Student: Which surface of the target does this antibody Fv cover? The target is the GAF domain of the Pseudomonas aeruginosa cyclic di-GMP phosphodiesterase PA2567.

Its sequence is: DEVFEEILAAATSYFQTPIALISILDHQRQWFRASIGLDIRQTPRRDSFCAYAILGKGVFEVADATLDPRFRDNPYVQGEPRIRFYAGAPLATAEGLNLGSLCVIDREPRGPLAERDVAMLEHFARLVMA

The starting heavy chain (HC) and light chain (LC) are: VH: EVQLVQSGAEVKKPGESLKISCKGSGYSFAIYAIGWVRQMPGKGLEWMGMIFPGSGDTYYSEKFKVQVTISADKSISTAYLQWSSLKASDTAMYYCARRLSSRVLALAYWGQGTLVTVSS VL: DIVMTQTPLSLSVTPGQPASISCRSSQSLDDFGVSFFLHWYLQKPGQSPQLLIYEVSNRASGVPDRFSGSGSGTDFTLKISRVEAEDVGVYYCMQRKNMPPTFGQGTKVEIK

In silico complex, binder last:
């Protein structure tokens, strides 16, 4: 637990976001292996951004969730924590299976991450899997 | 060791302001929310609200939302509970507490308490 | 708010005998078929509350194995298999499923 929390602290500091999560997906839910800035233990899978983040190999970004048809009616966008910006790097096993994501979340929209910032988020995700 | 050390007992008159503190040590202060719990004399425990020190985000029980202000200064690892105008009914023991981990939300680490006495 | 109701409110126990405290919530504390939002605290005389049992049945660090917790849904139980003098105090259940967190009214345990 402490190692994951330190990785999330580094992520919140680097990205200057109020929220960072290590989220794991089950067939019905998203649960948080570690979290900073959020007092929620788990959510339904269908309401997660993480379920989209695991579909590819790169960082999944949403600049403003209120403008995205997939998320604008999402309960965590319309209610607390009022997500606007999401960036998540998949947590991949050695076999290439994505278990979840390491993500940073803001209540304010943001433009796209620069290449070095994408690489940093991916680096944090690899540290989690080590 | 995780420790929460609170400021000392206070004796105040109605209408006075007060700010009490909770200093965290033995862990990365910005990671974990600090909650405040009230215990009126001879009564049970009431959750008042909490703060995430890293972001400054606060959450309040509706009962306490306009009665107190919760704040933190992460540079000195300290959270605060503040009244602008105390009432006699604010006489109570006040605890700060931290959850067990980022995953387990149970309040595991508790300060020693700050007794606030408000009387004419 | 979720209301937490403890019974009994007071319990007088002969040393070495078992004790059982009930906690009932006004709403189910289950989530996705599991129940882990119910916690137990002990406040010994003159002390801060201390975490006793977290997530229904897990003993906090340093808590003797004579303490056990169980339950699901709306009904939860804390048991002390053999009460000792050091177990005197007020026991509280607390839910953290919904904001705001809420405590039961407390059960005072005394030695006869």
């Amino acid at each position: 637990d402490e190692v994951f929390e330190e990785i999330l602290a580094a992520a919140t500091s680097y990205f200057q976001t109020p929220i960072a999560l290590i989220s794991i997906l089950d067939h019905q839910r998203q649960w948080f292996r570690a979290s900073i800035g959020l007092d929620i233990r788990q959510t339904p899978r269908r309401d997660s951004f993480c379920a989209y983040a695991i579909l590819g190999k790169g960082v999944f970004e949403v600049a403003d969730a209120t403008l995205d048809p997939r998320f604008r009616d999402n309960p965590y966008v319309q209610g607390e924590p009022r997500i606007r910006f999401y960036a998540g790097a998949p947590l991949a096993t050695a076999e290439g299976l994505n278990l979840g994501s390491l993500c940073v979340i803001d209540r304010e929209p943001r433009g796209p991450l620069a290449e070095r910032d994408v690489a940093m988020l991916e680096h944090f995700a690899r540290l989690v899997m080590a | 060791e995780v420790q929460l050390v609170q400021s000392g007992a206070e004796v105040k008159k109605p209408g006075e302001s007060l700010k009490i503190s909770c200093k965290g040590s033995g862990y990365s202060f910005a990671i974990y929310a600090i909650g405040w719990v009230r215990q009126m004399p001879g009564k049970g425990l009431e959750w008042m609200g909490m703060i995430f020190p890293g972001s400054g985000d606060t959450y309040y029980s509706e009962k306490f939302k306009v009665q107190v202000t919760i704040s933190a200064d992460k540079s000195i690892s300290t959270a605060y509970l503040q009244w602008s105008s105390l009432k006699a009914s604010d006489t109570a023991m006040y605890y700060c507490a931290r959850r067990l981990s980022s995953r387990v939300l149970a309040l595991a680490y508790w300060g020693q308490g700050t007794l606030v006495t408000v009387s004419s | 708010d979720i209301v937490m109701t403890q019974t009994p409110l007071s319990l007088s126990v002969t040393p070495g005998q078992p004790a059982s405290i009930s906690c009932r919530s006004s709403q189910s504390l289950d989530d996705f078929g599991v129940s882990f939002f119910l916690h137990w605290y002990l406040q010994k005389p003159g002390q801060s509350p201390q975490l006793l049992i977290y997530e229904v049945s897990n003993r906090a660090s340093g808590v003797p194995d004579r303490f056990s917790g169980s339950g699901s849904g709306t009904d939860f139980t804390l048991k002390i298999s053999r009460v000792e003098a050091e177990d005197v105090g007020v026991y509280y259940c607390m839910q953290r499923k919904n904001m705001p967190p809420t405590f039961g009214q407390g059960t005072k345990v005394e030695i006869k």

Tutor: It covers the strand and loop stretch from Arg33 to Pro44, a helix face around Glu5, and loop residues including Glu80 and Arg107. Numbering is sequential along each chain, rather than by an antibody scheme. All structures and binding effects here are computed, not measured.

Student: What does changing LC aspartate 31 to glutamate do?

Tutor: It is predicted to leave binding about the same. Either acid in CDR-L1 touches and hydrogen-bonds to the target's Gln42, so the extra length seems to add nothing. The starting design remains the template, the best design so far.

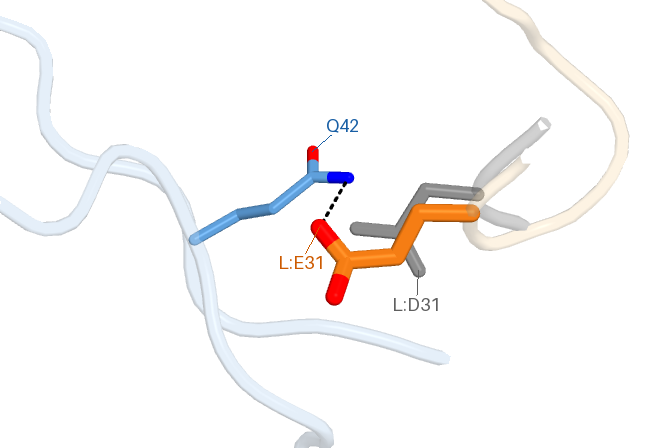
LC aspartate 31 to glutamate beside Gln42, with the old side chain gray, the new one orange and the target blue. The close-ups each come from a single predicted structure, whose polar contacts are dashed; a bond that most other predictions lack is treated as absent in the text.

Student: And HC leucine 105 to lysine, in CDR-H3?

Tutor: That is computed to be unfavorable. Leucine rests against the target's Asp39, while lysine forms a salt bridge with it and bonds to its backbone. Asp39 already pairs with HC Arg99 and LC Arg96, so another positive charge may not repay the cost of shedding water. Leucine stays.

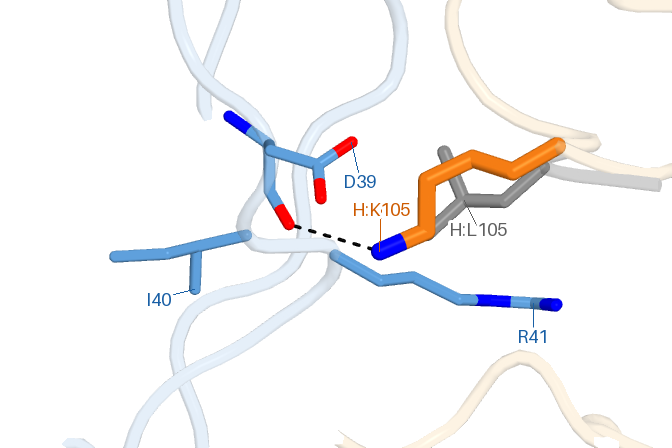
HC leucine 105 to lysine, with target Asp39, Ile40 and Arg41.

Student: What about HC arginine 103 to glycine?

Tutor: This candidate is expected to be a weaker binder and is set aside. The backbone hydrogen bond to the target's Arg41 survives, but the salt bridge to Asp1 goes. That loss and glycine's flexibility probably outweigh any relief from repulsion by the target's Arg33 and Arg41.

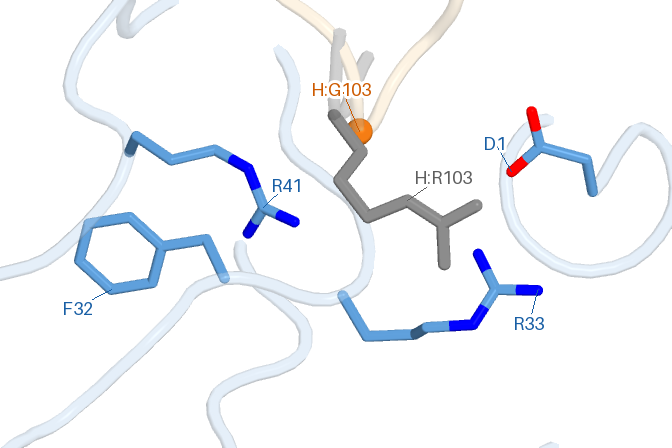
HC arginine 103 to glycine, with target Asp1, Arg33 and Arg41.

Student: How does LC phenylalanine 36 to glutamine fare?

Tutor: It is computed to be neutral, so phenylalanine remains. The ring lies against the target's Arg41 and Gln42, whereas glutamine hydrogen-bonds to Gln42. It looks like an even trade.

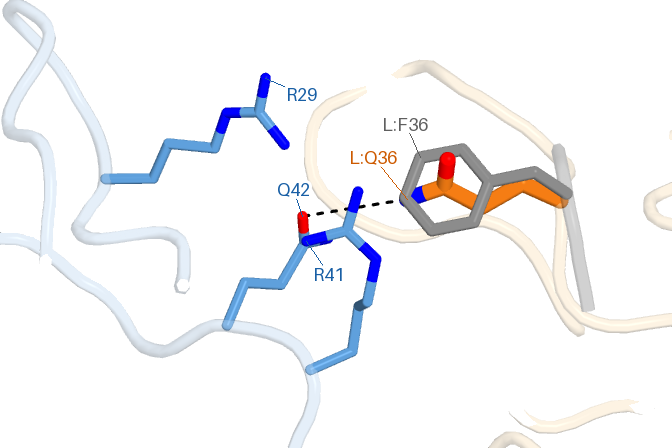
LC phenylalanine 36 to glutamine, near target Arg29, Arg41 and Gln42.

Student: And HC leucine 105 to tyrosine?

Tutor: It is predicted to weaken binding, and the template keeps leucine. Tyrosine reaches beyond the target's Asp39 to Ile40 and Arg41, bonding to the Ile40 backbone. However, HC Arg99 loses its hydrogen bond to the target's Ser35, and LC Phe36 its contact with Gln42. The ring may crowd its neighbors, though that Ser35 bond also disappears in neutral candidates.

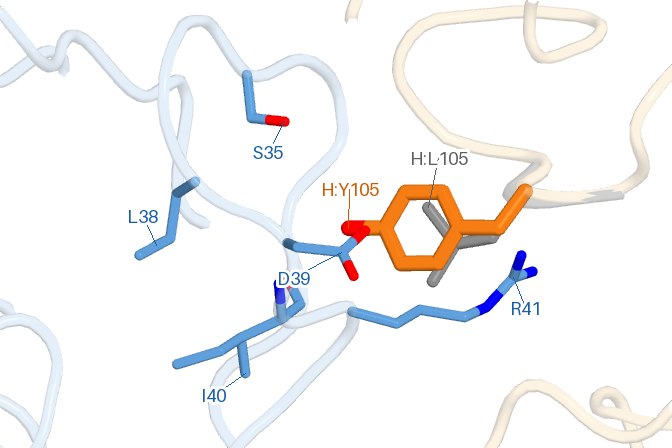
HC leucine 105 to tyrosine, with target Ser35 and Leu38 through Arg41.

Student: What happens with LC phenylalanine 37 to tyrosine?

Tutor: This change is predicted to strengthen binding, and it enters the template. Phenylalanine only grazes the target's Arg41, while tyrosine settles against it. An aromatic ring with a polar hydroxyl plausibly suits arginine's flat, charged end.

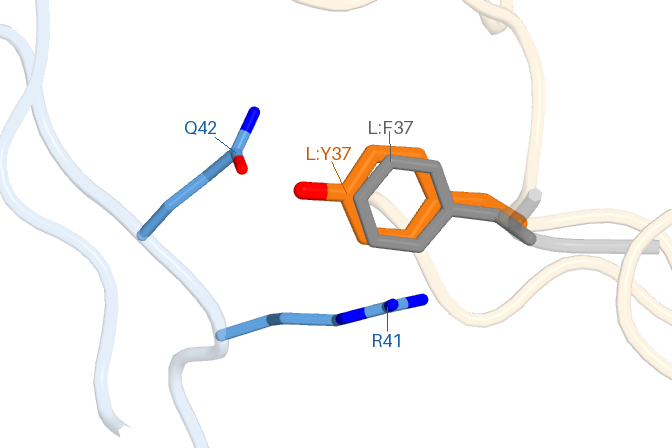
LC phenylalanine 37 to tyrosine, beside target Arg41 and Gln42.

Student: And LC arginine 96 to phenylalanine, in CDR-L3?

Tutor: The result is expected to be a weaker binder than the new template, so arginine stays. A salt bridge to the target's Asp39 gives way to simple contact with a ring, which probably leaves the carboxylate less well compensated.

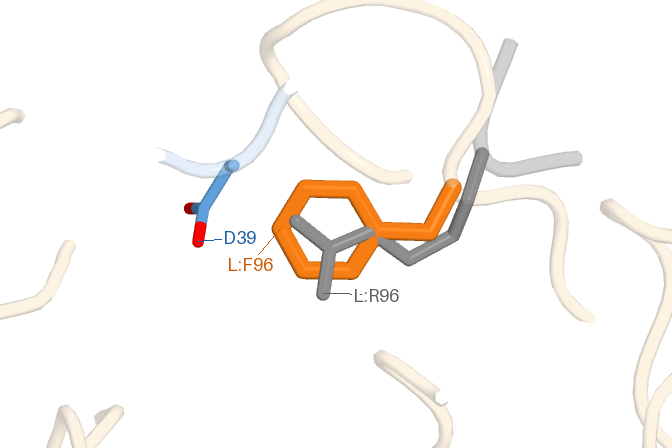
LC arginine 96 to phenylalanine, facing target Asp39.

Student: What does LC aspartate 31 to glutamate do with LC Tyr37 present?

Tutor: Predicted binding is essentially unchanged. Glutamate reproduces aspartate's contact and hydrogen bond with the target's Gln42, and is not carried forward.

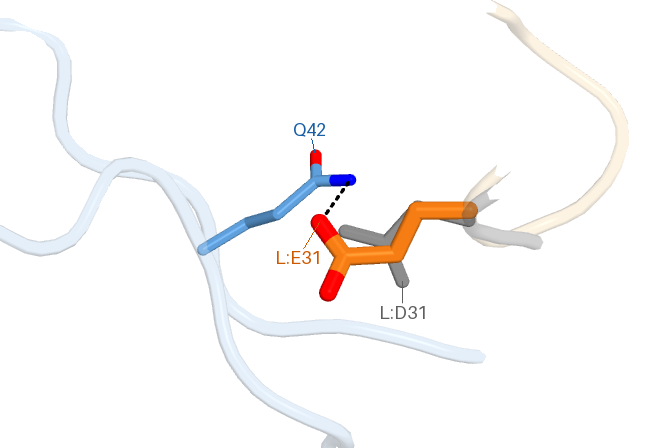
LC aspartate 31 to glutamate, next to target Gln42.

Student: How about HC serine 102 to leucine?

Tutor: That is computed to be favorable, and the candidate becomes the template. Serine, in CDR-H3, hydrogen-bonds to the target's Glu5 and sits against Ala34 and Ser35. Leucine gives up hydrogen bonding to Glu5 but still touches these residues, reaches Ile36, and pairs backbone to backbone with Ser35. It likely fills the space between helix and strand better, burying more nonpolar surface.

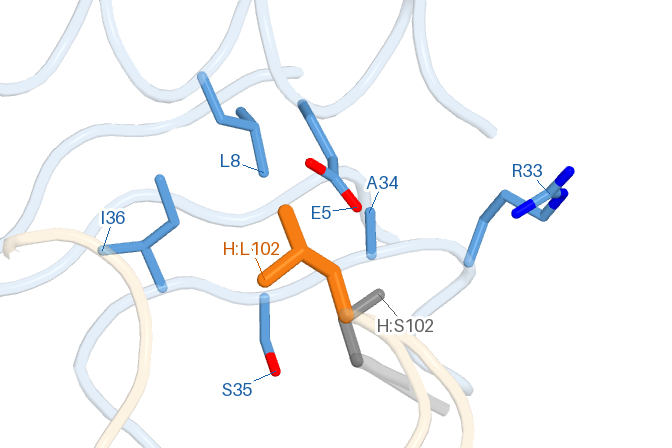
HC serine 102 to leucine, among target Glu5, Leu8 and Arg33 through Ile36.

Student: And LC aspartate 31 to glutamate on this template?

Tutor: Again it is computed to be neutral. Its backbone now also bonds to the target's Gln42, with no evident benefit. The position seems to accept either acid, and aspartate stays.

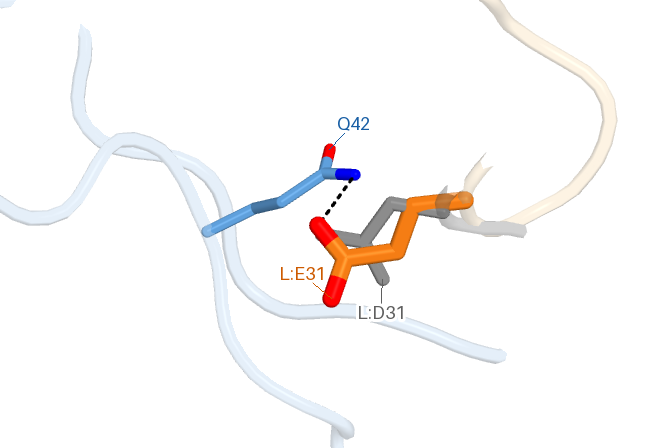
LC aspartate 31 to glutamate, shown with target Gln42.

Student: What about HC aspartate 57 to phenylalanine, in CDR-H2?

Tutor: It is expected to bind about as well as the template, which stands. The salt bridge to the target's Arg107 goes, as do hydrogen bonds from HC Tyr59 to the target's Glu80 and Arg107. The ring leans on Arg107 instead, which may compensate.

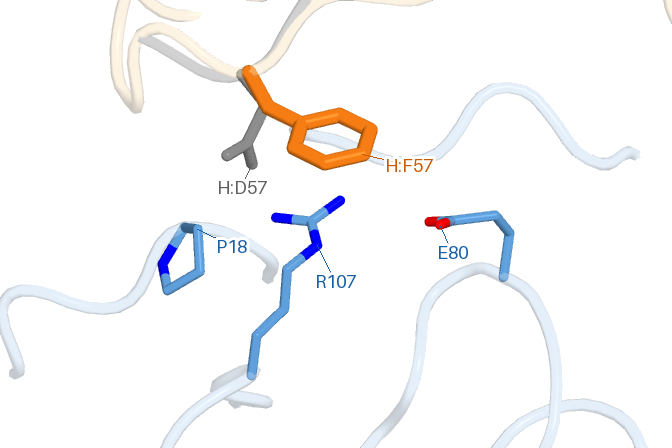
HC aspartate 57 to phenylalanine, with target Pro18, Glu80 and Arg107.

Student: And HC leucine 102 to lysine?

Tutor: That is predicted to weaken binding greatly. Lysine gains a salt bridge to the target's Glu5 but abandons Ala34, Ser35 and Ile36, including the backbone pairing. HC Ile31 and Tyr32 also lose contacts with the helix. A charge pair apparently cannot replace a snug fit against the strand, so leucine is retained.

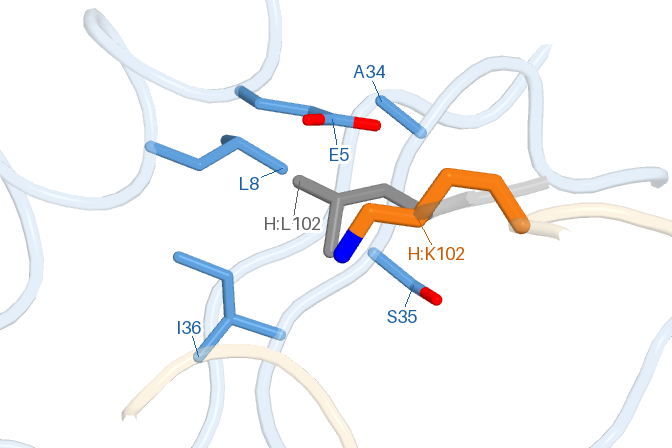
HC leucine 102 to lysine, among target Glu5, Leu8 and Ala34 through Ile36.

Student: What does HC alanine 33 to serine do?

Tutor: It is computed to be slightly favorable and joins the template. Alanine, in CDR-H1, has no steady contact with the target, while serine's hydroxyl hydrogen-bonds to Asp39 without adding charge. HC Arg99 loses a bond to the target's Leu38 backbone, which may limit the gain.

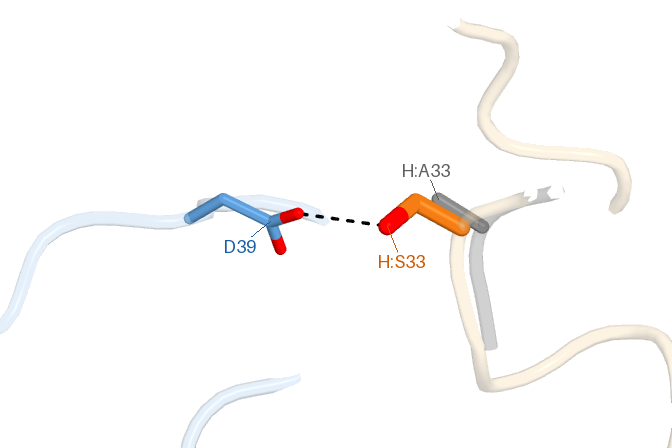
HC alanine 33 to serine, beside target Asp39.

Student: And HC aspartate 57 to asparagine?

Tutor: Binding is predicted to stay about level, so aspartate remains. The neutral amide touches the target's Arg107 without a salt bridge. Together with the phenylalanine result, this suggests the charge is dispensable.

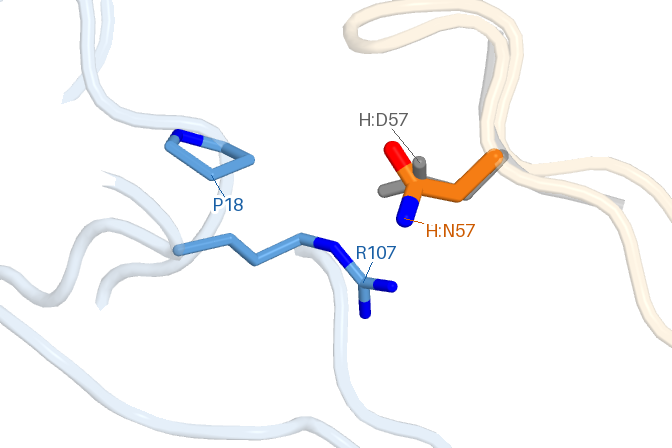
HC aspartate 57 to asparagine, near target Pro18 and Arg107.

Student: How does LC arginine 96 to lysine fare?

Tutor: It is computed to be neutral, and the template keeps arginine. Lysine preserves the salt bridge to the target's Asp39, which phenylalanine loses, so charge seems to matter more here than exact shape.

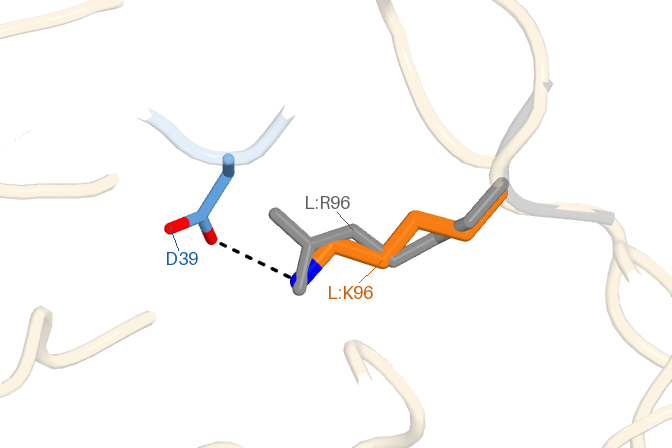
LC arginine 96 to lysine, facing target Asp39.

Student: Which candidate ranks highest overall?

Tutor: The one combining LC Tyr37, HC Leu102 and HC Ser33, which is expected to be a far stronger binder than the start and has a confidently predicted interface.

Its sequences are: VH: EVQLVQSGAEVKKPGESLKISCKGSGYSFAIYSIGWVRQMPGKGLEWMGMIFPGSGDTYYSEKFKVQVTISADKSISTAYLQWSSLKASDTAMYYCARRLSLRVLALAYWGQGTLVTVSS VL: DIVMTQTPLSLSVTPGQPASISCRSSQSLDDFGVSFYLHWYLQKPGQSPQLLIYEVSNRASGVPDRFSGSGSGTDFTLKISRVEAEDVGVYYCMQRKNMPPTFGQGTKVEIK

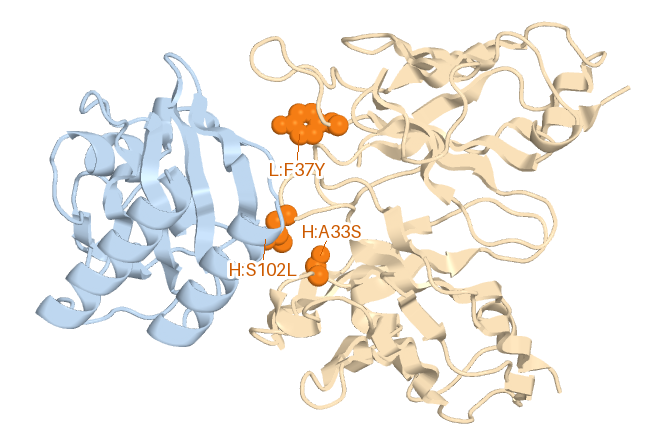
The final complex, with the target pale blue, the binder pale orange and side chains that differ from the start as orange spheres.

Student: So what does this target want from a binder?

Tutor: The predictions favor a nonpolar side chain such as leucine at HC 102, lying between the target's Glu5 and its Ala34 to Ile36 strand. Around the target's Asp39, they favor a positive charge at LC 96 alongside HC Arg99, leucine at HC 105 and, modestly, a small hydroxyl at HC 33. Near the target's Arg41, they prefer tyrosine at LC 37 and arginine over glycine at HC 103.

LC 31, LC 36 and HC 57 tolerate the alternatives tried. The predictions argue against lysine at HC 102, lysine or tyrosine at HC 105, and an uncharged ring at LC 96. On this surface, a new salt bridge appears to be a poor exchange for a well-fitted leucine.